The surface covered by this minibinder, on a response regulator from Eubacteriales, consisted of a short strand flanked by helices and loops. Aromatic and aliphatic side chains formed its middle, and charged ones lined its edges.

Target sequence: MVRIVIYGEHAEETDGLEMMLRAILTEKQRWPVIHTYIGNLENYLHFVRGNPYLIMLVSARGEKGAQIVQRIRENNPAASLIWLSDEKNALEFWKLHANAFGLFPPEREQLEEVLTDCLSRTERRR

Starting binder: SMKELIAALLRYFPGDPKFDRIVREFREQGVDLENISEEEAESFLVQVFVRLPNSAIRRFRDPYNQ

The predicted pose of the binder on its target:
Amino acid sequence: MVRIVIYGEHAEETDGLEMMLRAILTEKQRWPVIHTYIGNLENYLHFVRGNPYLIMLVSARGEKGAQIVQRIRENNPAASLIWLSDEKNALEFWKLHANAFGLFPPEREQLEEVLTDCLSRTERRR
Amino acid sequence: SMKELIAALLRYFPGDPKFDRIVREFREQGVDLENISEEEAESFLVQVFVRLPNSAIRRFRDPYNQ
Repeated sequence: MVRIVIYGEHAEETDGLEMMLRAILTEKQRWPVIHTYIGNLENYLHFVRGNPYLIMLVSARGEKGAQIVQRIRENNPAASLIWLSDEKNALEFWKLHANAFGLFPPEREQLEEVLTDCLSRTERRR
Repeated sequence: SMKELIAALLRYFPGDPKFDRIVREFREQGVDLENISEEEAESFLVQVFVRLPNSAIRRFRDPYNQ
């Protein structure tokens, strides 16, 4: 079972990401459980706390986005963390030990590449 | 430091077409990657992390890099 937990600031963005994820995973014959949190970081943190088998997909831009990702990574150091953001956060991606970085909005091919890599890593941990 | 990270990238990635293109672009602008300023270093690293595939960046990060 693939468990993906999305954090985003706006429903329009998270709805689009969820649709893209489902299309990609359906093609790969994977049936994900997707949980989506919009703007409520404290509930997100509580839900993901300590679970290393999650894929955390975080859409968060600017300095606030970096603070959000920092809190998420402190709360869950082990799960795969995909960070979609603006160009200015690309170096922060490295500093904060996120597993993957991309620009928002992602091309489908870019999200597929990142997701496939995270799925392989998560399966090896099991 | 950023300078140490860039030095590591310059040892690891030569021959990768996307990386080599980034290096060429910066050198054509007059940037000395071996004696790079902080502003230039940040710009270079942003291009690397934005343009290279996630799988390439992950393999580079592997602690067995010797």

All structures and outcomes were computed rather than measured, with each effect judged by comparing predicted interfaces. Positions up to 66 belong to the binder, and all higher numbers below belong to the target.

Initially, the binder's third helix laid F49 against target A90, L91, F93 and W94, while its fourth reached from W94 to the acidic E113 and D117. Each variant was built on the template, the best design up to that point.

The first variant combined L5V, Q47E and R61F. L5 had touched target W94, Q47 had hydrogen-bonded to E87, and R61 to the backbone of W94 and A98. It greatly underperformed in silico and could not be placed reliably. Phenylalanine cannot donate arginine's hydrogen bonds, and glutamate may have repelled E87.

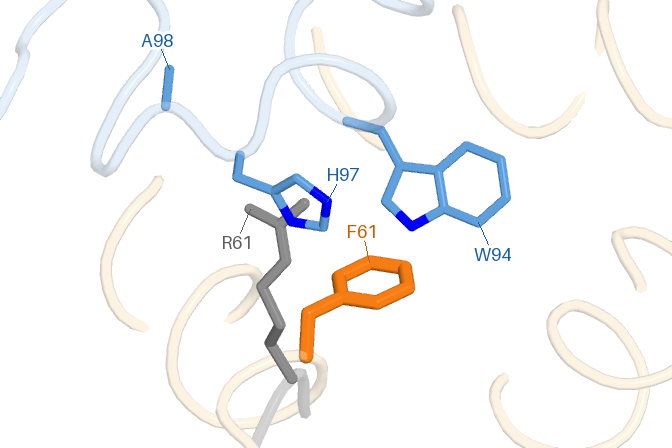
R61F beside target W94, H97 and A98, with the old side chain gray, the new one orange and target residues blue. Each close-up shows one of several predicted models, with close polar atoms joined by dashes; the text counts only contacts that most of the models share.

E42N and V46A altered third-helix residues that had rested on target L91 and on E87 and A90, respectively. The pair was expected to enhance affinity and entered the template. N42 met K88, A46 retained E87, S43 hydrogen-bonded to E87, and F49 traded L91 for F101. Smaller side chains perhaps let the helix settle differently.

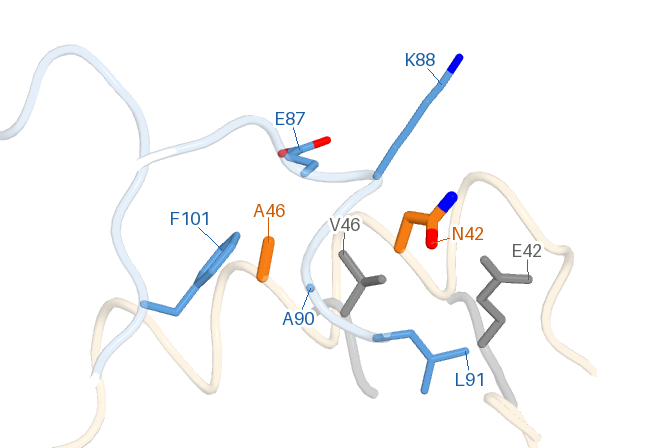
V46A and E42N with target E87, K88, A90, L91 and F101.

M2L and A46I replaced residues touching target L91 and E87, respectively. This variant fell far below the template in silico. I46 added contacts with A90, F101 and L103, but S43 lost E87, and both F49 and V50 lost F101. The larger isoleucine may have displaced its neighbours.

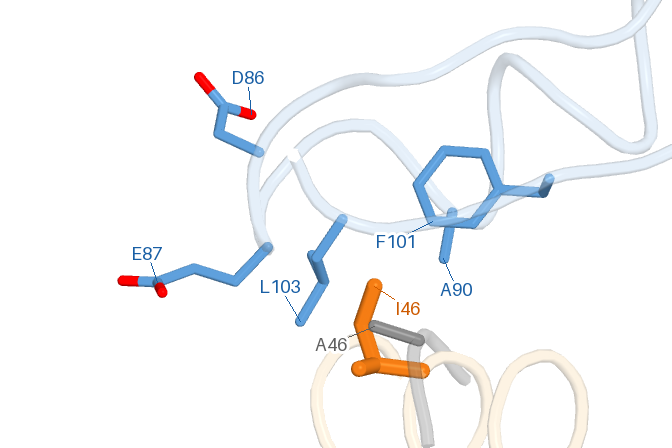
A46I among target E87, A90, F101 and L103.

F49M and R58K changed the ring lying against target A90, F93, W94 and F101 and the arginine paired with D117. Affinity was expected to fall sharply. Methionine kept the same partners and lysine kept the salt bridge, although V50 lost F101. Side-chain shape may have mattered beyond simply reaching a partner.

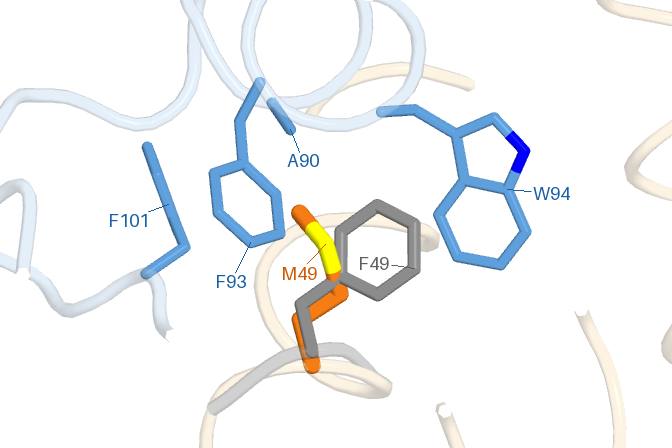
F49M with target A90, F93, W94 and F101.

Of the residues replaced in E4S, R61L and P63L, only R61 had steadily engaged the target, hydrogen-bonding to H97 and the W94 backbone. The variant underperformed badly in silico. L61 lay against F93 and W94 without those bonds, and the salt bridge from R58 to D117 disappeared, suggesting that new packing could not repay the polar losses.

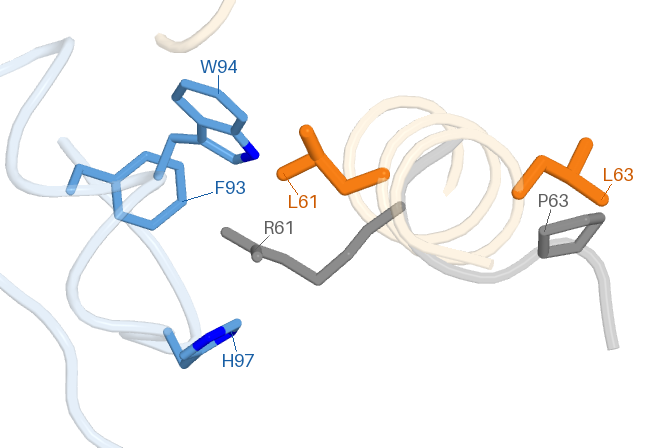
R61L and P63L with target F93, W94 and H97.

L5Y, L45F and R58S altered a contact with target W94, a glancing approach to A90 and L91, and the D117 salt bridge, respectively. They were expected to reduce affinity greatly, and no dependable arrangement emerged. Crowding by the rings or loss of the charge pair could have been responsible.

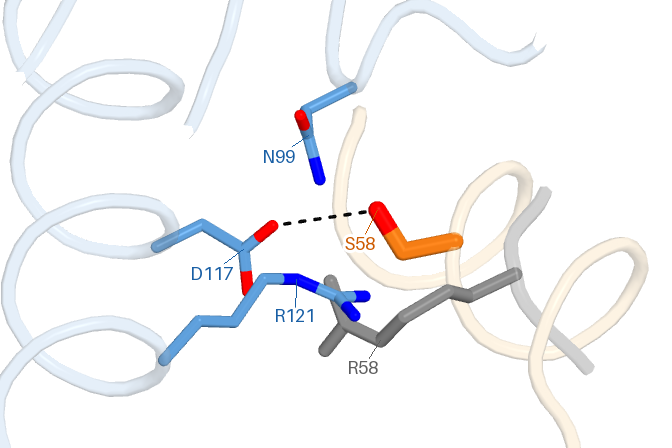
R58S near target N99, D117 and R121.

A46V, F60D and R61L came next. A46 had touched target E87, while F60 and R61 both leaned on W94. The variant severely underperformed in silico, leaving the binding mode uncertain. Aspartate was probably a poor neighbour for the tryptophan ring, although its effect was not isolated.

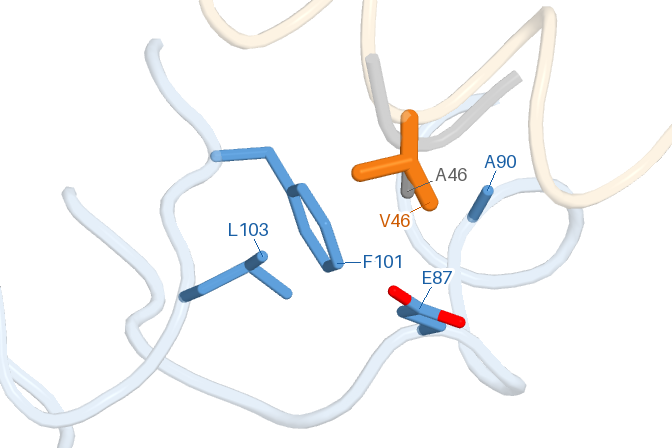
A46V with target E87, A90, F101 and L103.

M2K and N42E put charges where the binder had touched target L91 and K88. A large reduction in affinity was predicted. K2 still reached L91, but E42 left K88 and only grazed L91, while S43 lost E87 and F49 lost F101. The pair seemingly undid part of the earlier settling of the third helix.

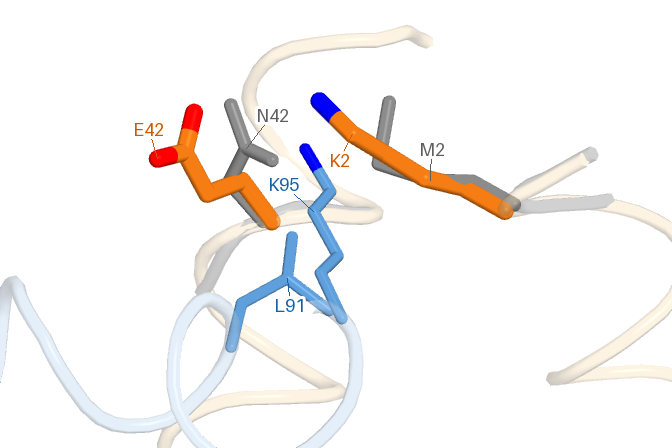
M2K and N42E near target L91 and K95, with the old binder superimposed on the new pose.

L5Q and F60L replaced two hydrophobic partners of target W94. The result underperformed by a wide margin in silico. Both new residues still touched W94, and Q5 even hydrogen-bonded to it, so the tryptophan may have preferred more extensive nonpolar cover to another polar partner.

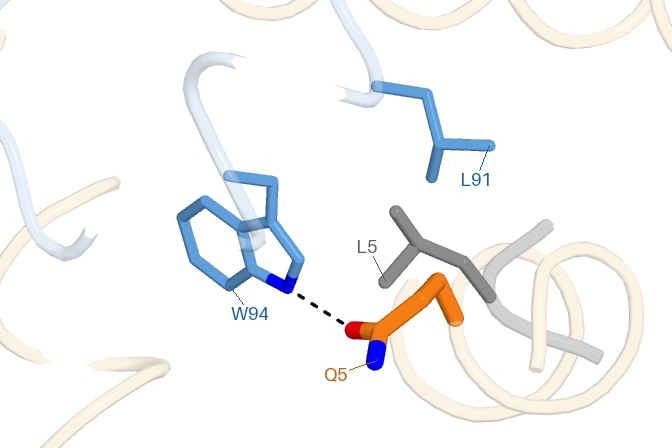
L5Q beside target L91 and W94.

V50T alone changed a valine lying along target strand residues F101, G102 and L103. It outperformed the template in silico and was carried forward. T50 kept F101 and G102, while N42 gained a hydrogen bond to the L91 backbone, L45 reached L91 and N54 reached V114. Threonine resembles valine in shape, and its hydroxyl showed no hydrogen bond to the target, so the benefit may have come from subtle repositioning.

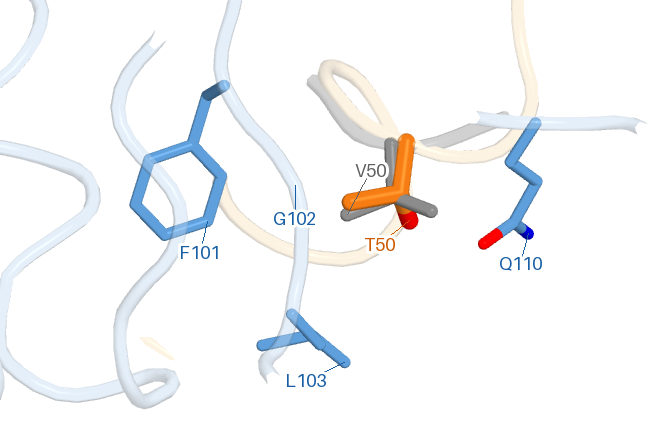
V50T with target F101, G102, L103 and Q110.

N42K, N54D and R61L replaced three residues that hydrogen-bonded to the target backbone, including at L91, N99 and W94, respectively. They were expected to reduce affinity steeply, and no reliable complex was obtained. Besides disturbing those bonds, they could have set lysine against target K88 and aspartate against D117, both repulsive pairings.

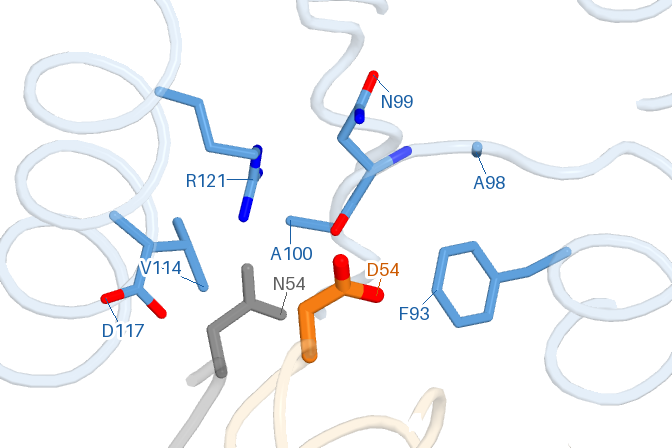
N54D amid target N99, A100, V114 and D117.

F60I was a single replacement of a ring resting on target W94. It strongly underperformed in silico. Isoleucine still touched W94, and R61 gained hydrogen bonds, so the contacts did not explain the result. A flat ring may have fitted the tryptophan better than a branched chain.

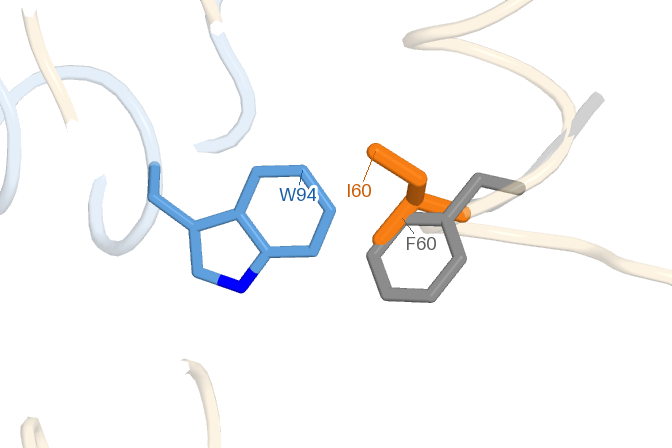
F60I next to target W94.

L45V, N54F and F60M altered contacts with target L91 and W94, along with the network N54 made with N99, A100, E113, V114 and D117. Predicted affinity dropped greatly, with no trustworthy placement. A bulky ring lacking asparagine's amide was one plausible cause, and the loss of F60 another.

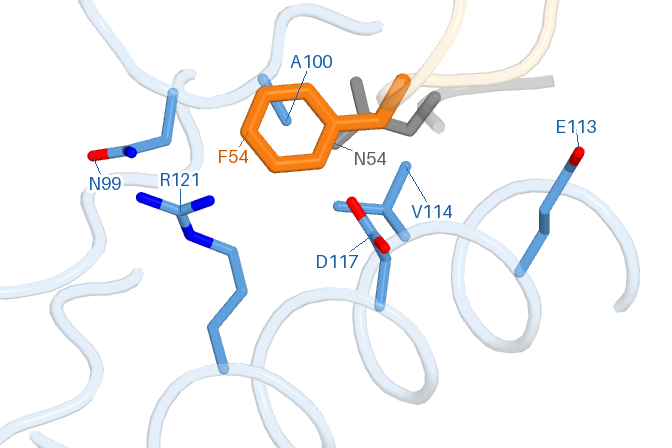
N54F among target N99, A100, E113, V114 and D117.

S55Y and R61Q changed a serine that skimmed target E113 and D117 and the arginine bonded to the backbone of W94 and A98. The variant underperformed markedly in silico. Y55 found no stable partner, while Q61 bonded to W94 and H97 but not A98. Glutamine's shorter reach may have contributed, as may hydrogen bonds lost at N42 and N54.

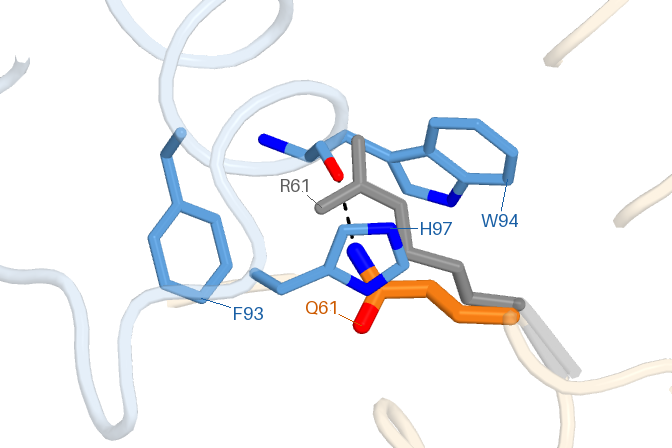
R61Q near target F93, W94 and H97, with the old binder overlaid on the new pose.

L5Q and N42L replaced a leucine against target W94 and an asparagine that touched K88 and bonded to the L91 backbone. They were expected to reduce affinity substantially, and the binder's position was unresolved. Each probably mismatched its site, one bringing polarity to an aromatic surface and the other removing a hydrogen-bonding amide.

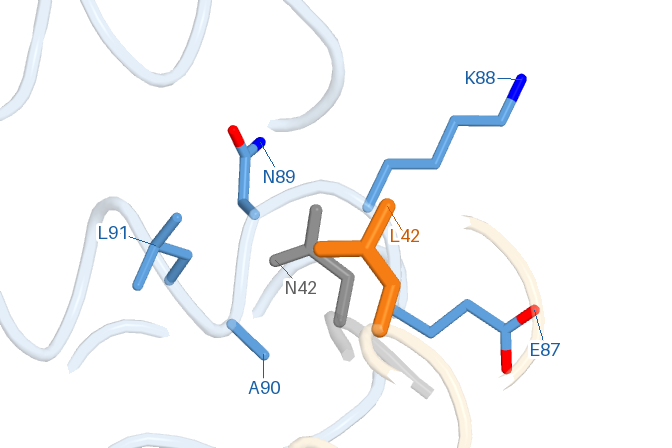
N42L beside target E87 through L91.

N42Y, F49E and T50M changed third-helix residues that together covered target K88, A90, L91, F93, W94, F101 and G102. The variant performed far worse in silico and yielded no credible complex. Burying glutamate among aromatic rings was a likely penalty, though the three effects could not be separated.

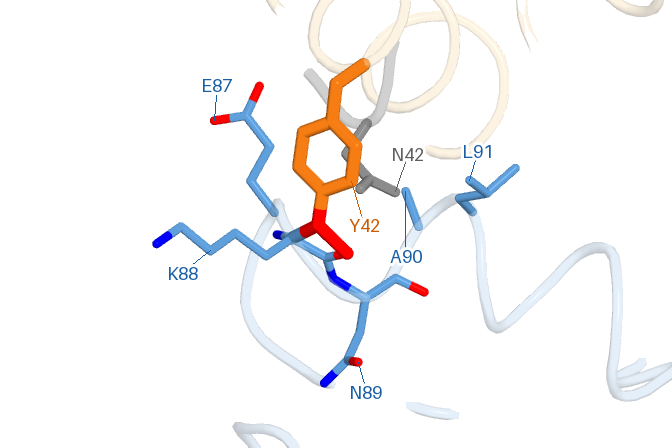
N42Y beside target E87 through L91.

M2G, P14A and E38A replaced a methionine touching target L91 and two residues without lasting target contacts. Together they were expected to enhance affinity, and all joined the template. G2 only brushed L91, and R58 no longer lay against target R121. Relief of that repulsion may have helped, but R58 was now near R124, and the contacts offered no clear explanation.

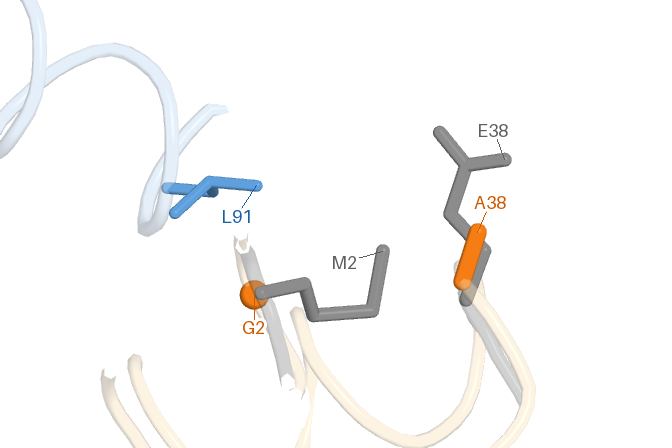
M2G and E38A with target L91.

N42Y and S55Q replaced the asparagine now bonded to the backbone of target K88 and L91 and the serine at the fringe of E113 and D117. The variant underperformed heavily in silico. Y42 touched K88 and L91 without either bond, Q55 remained peripheral, and R58 returned to R121. These changes apparently outweighed a new salt bridge from binder E39 to K88.

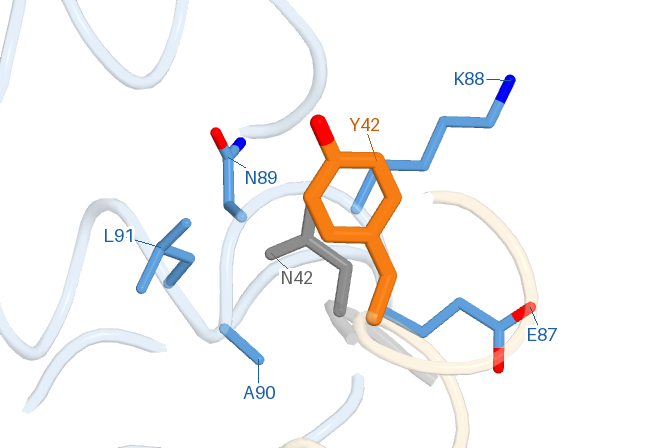
N42Y with target E87, K88, N89, A90 and L91.

The best design carried M2G, P14A, E38A, E42N, V46A and V50T. It far outperformed the starting binder in silico, and its interface was predicted with confidence.

Final binder: SGKELIAALLRYFAGDPKFDRIVREFREQGVDLENISAEEANSFLAQVFTRLPNSAIRRFRDPYNQ

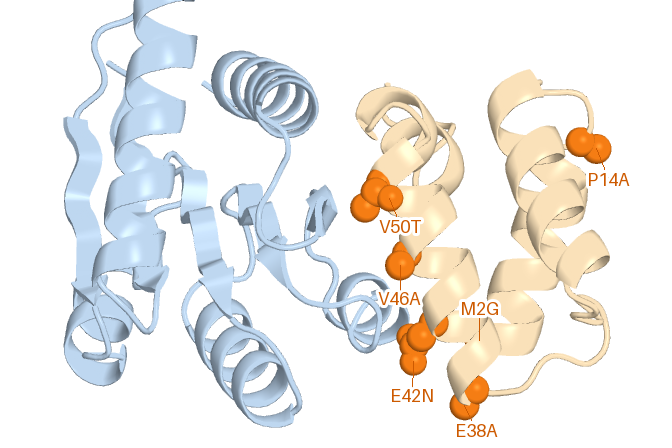
The final complex, with the target pale blue, the binder pale orange and side chains that differ from the start as orange spheres.

Overall, the predictions favored nonpolar cover for target W94 from binder L5, F49 and F60, with F49 also meeting A90, F93 and F101. The case for an aromatic ring was clearest at position 60, where a replacement was tested alone. Beside this core, they favored compact side chains, alanine at 46 and threonine at 50.

Around it, the preferred design offered hydrogen bonds to the target backbone from N42, N54 and R61, with S43 bonded to E87 and R58 paired with D117. Most of this evidence came from combined replacements. Within that limit, the predictions argued against extra bulk at 42, 46 or 54, polar replacements for the hydrophobic partners of W94, and shorter side chains in place of either interface arginine.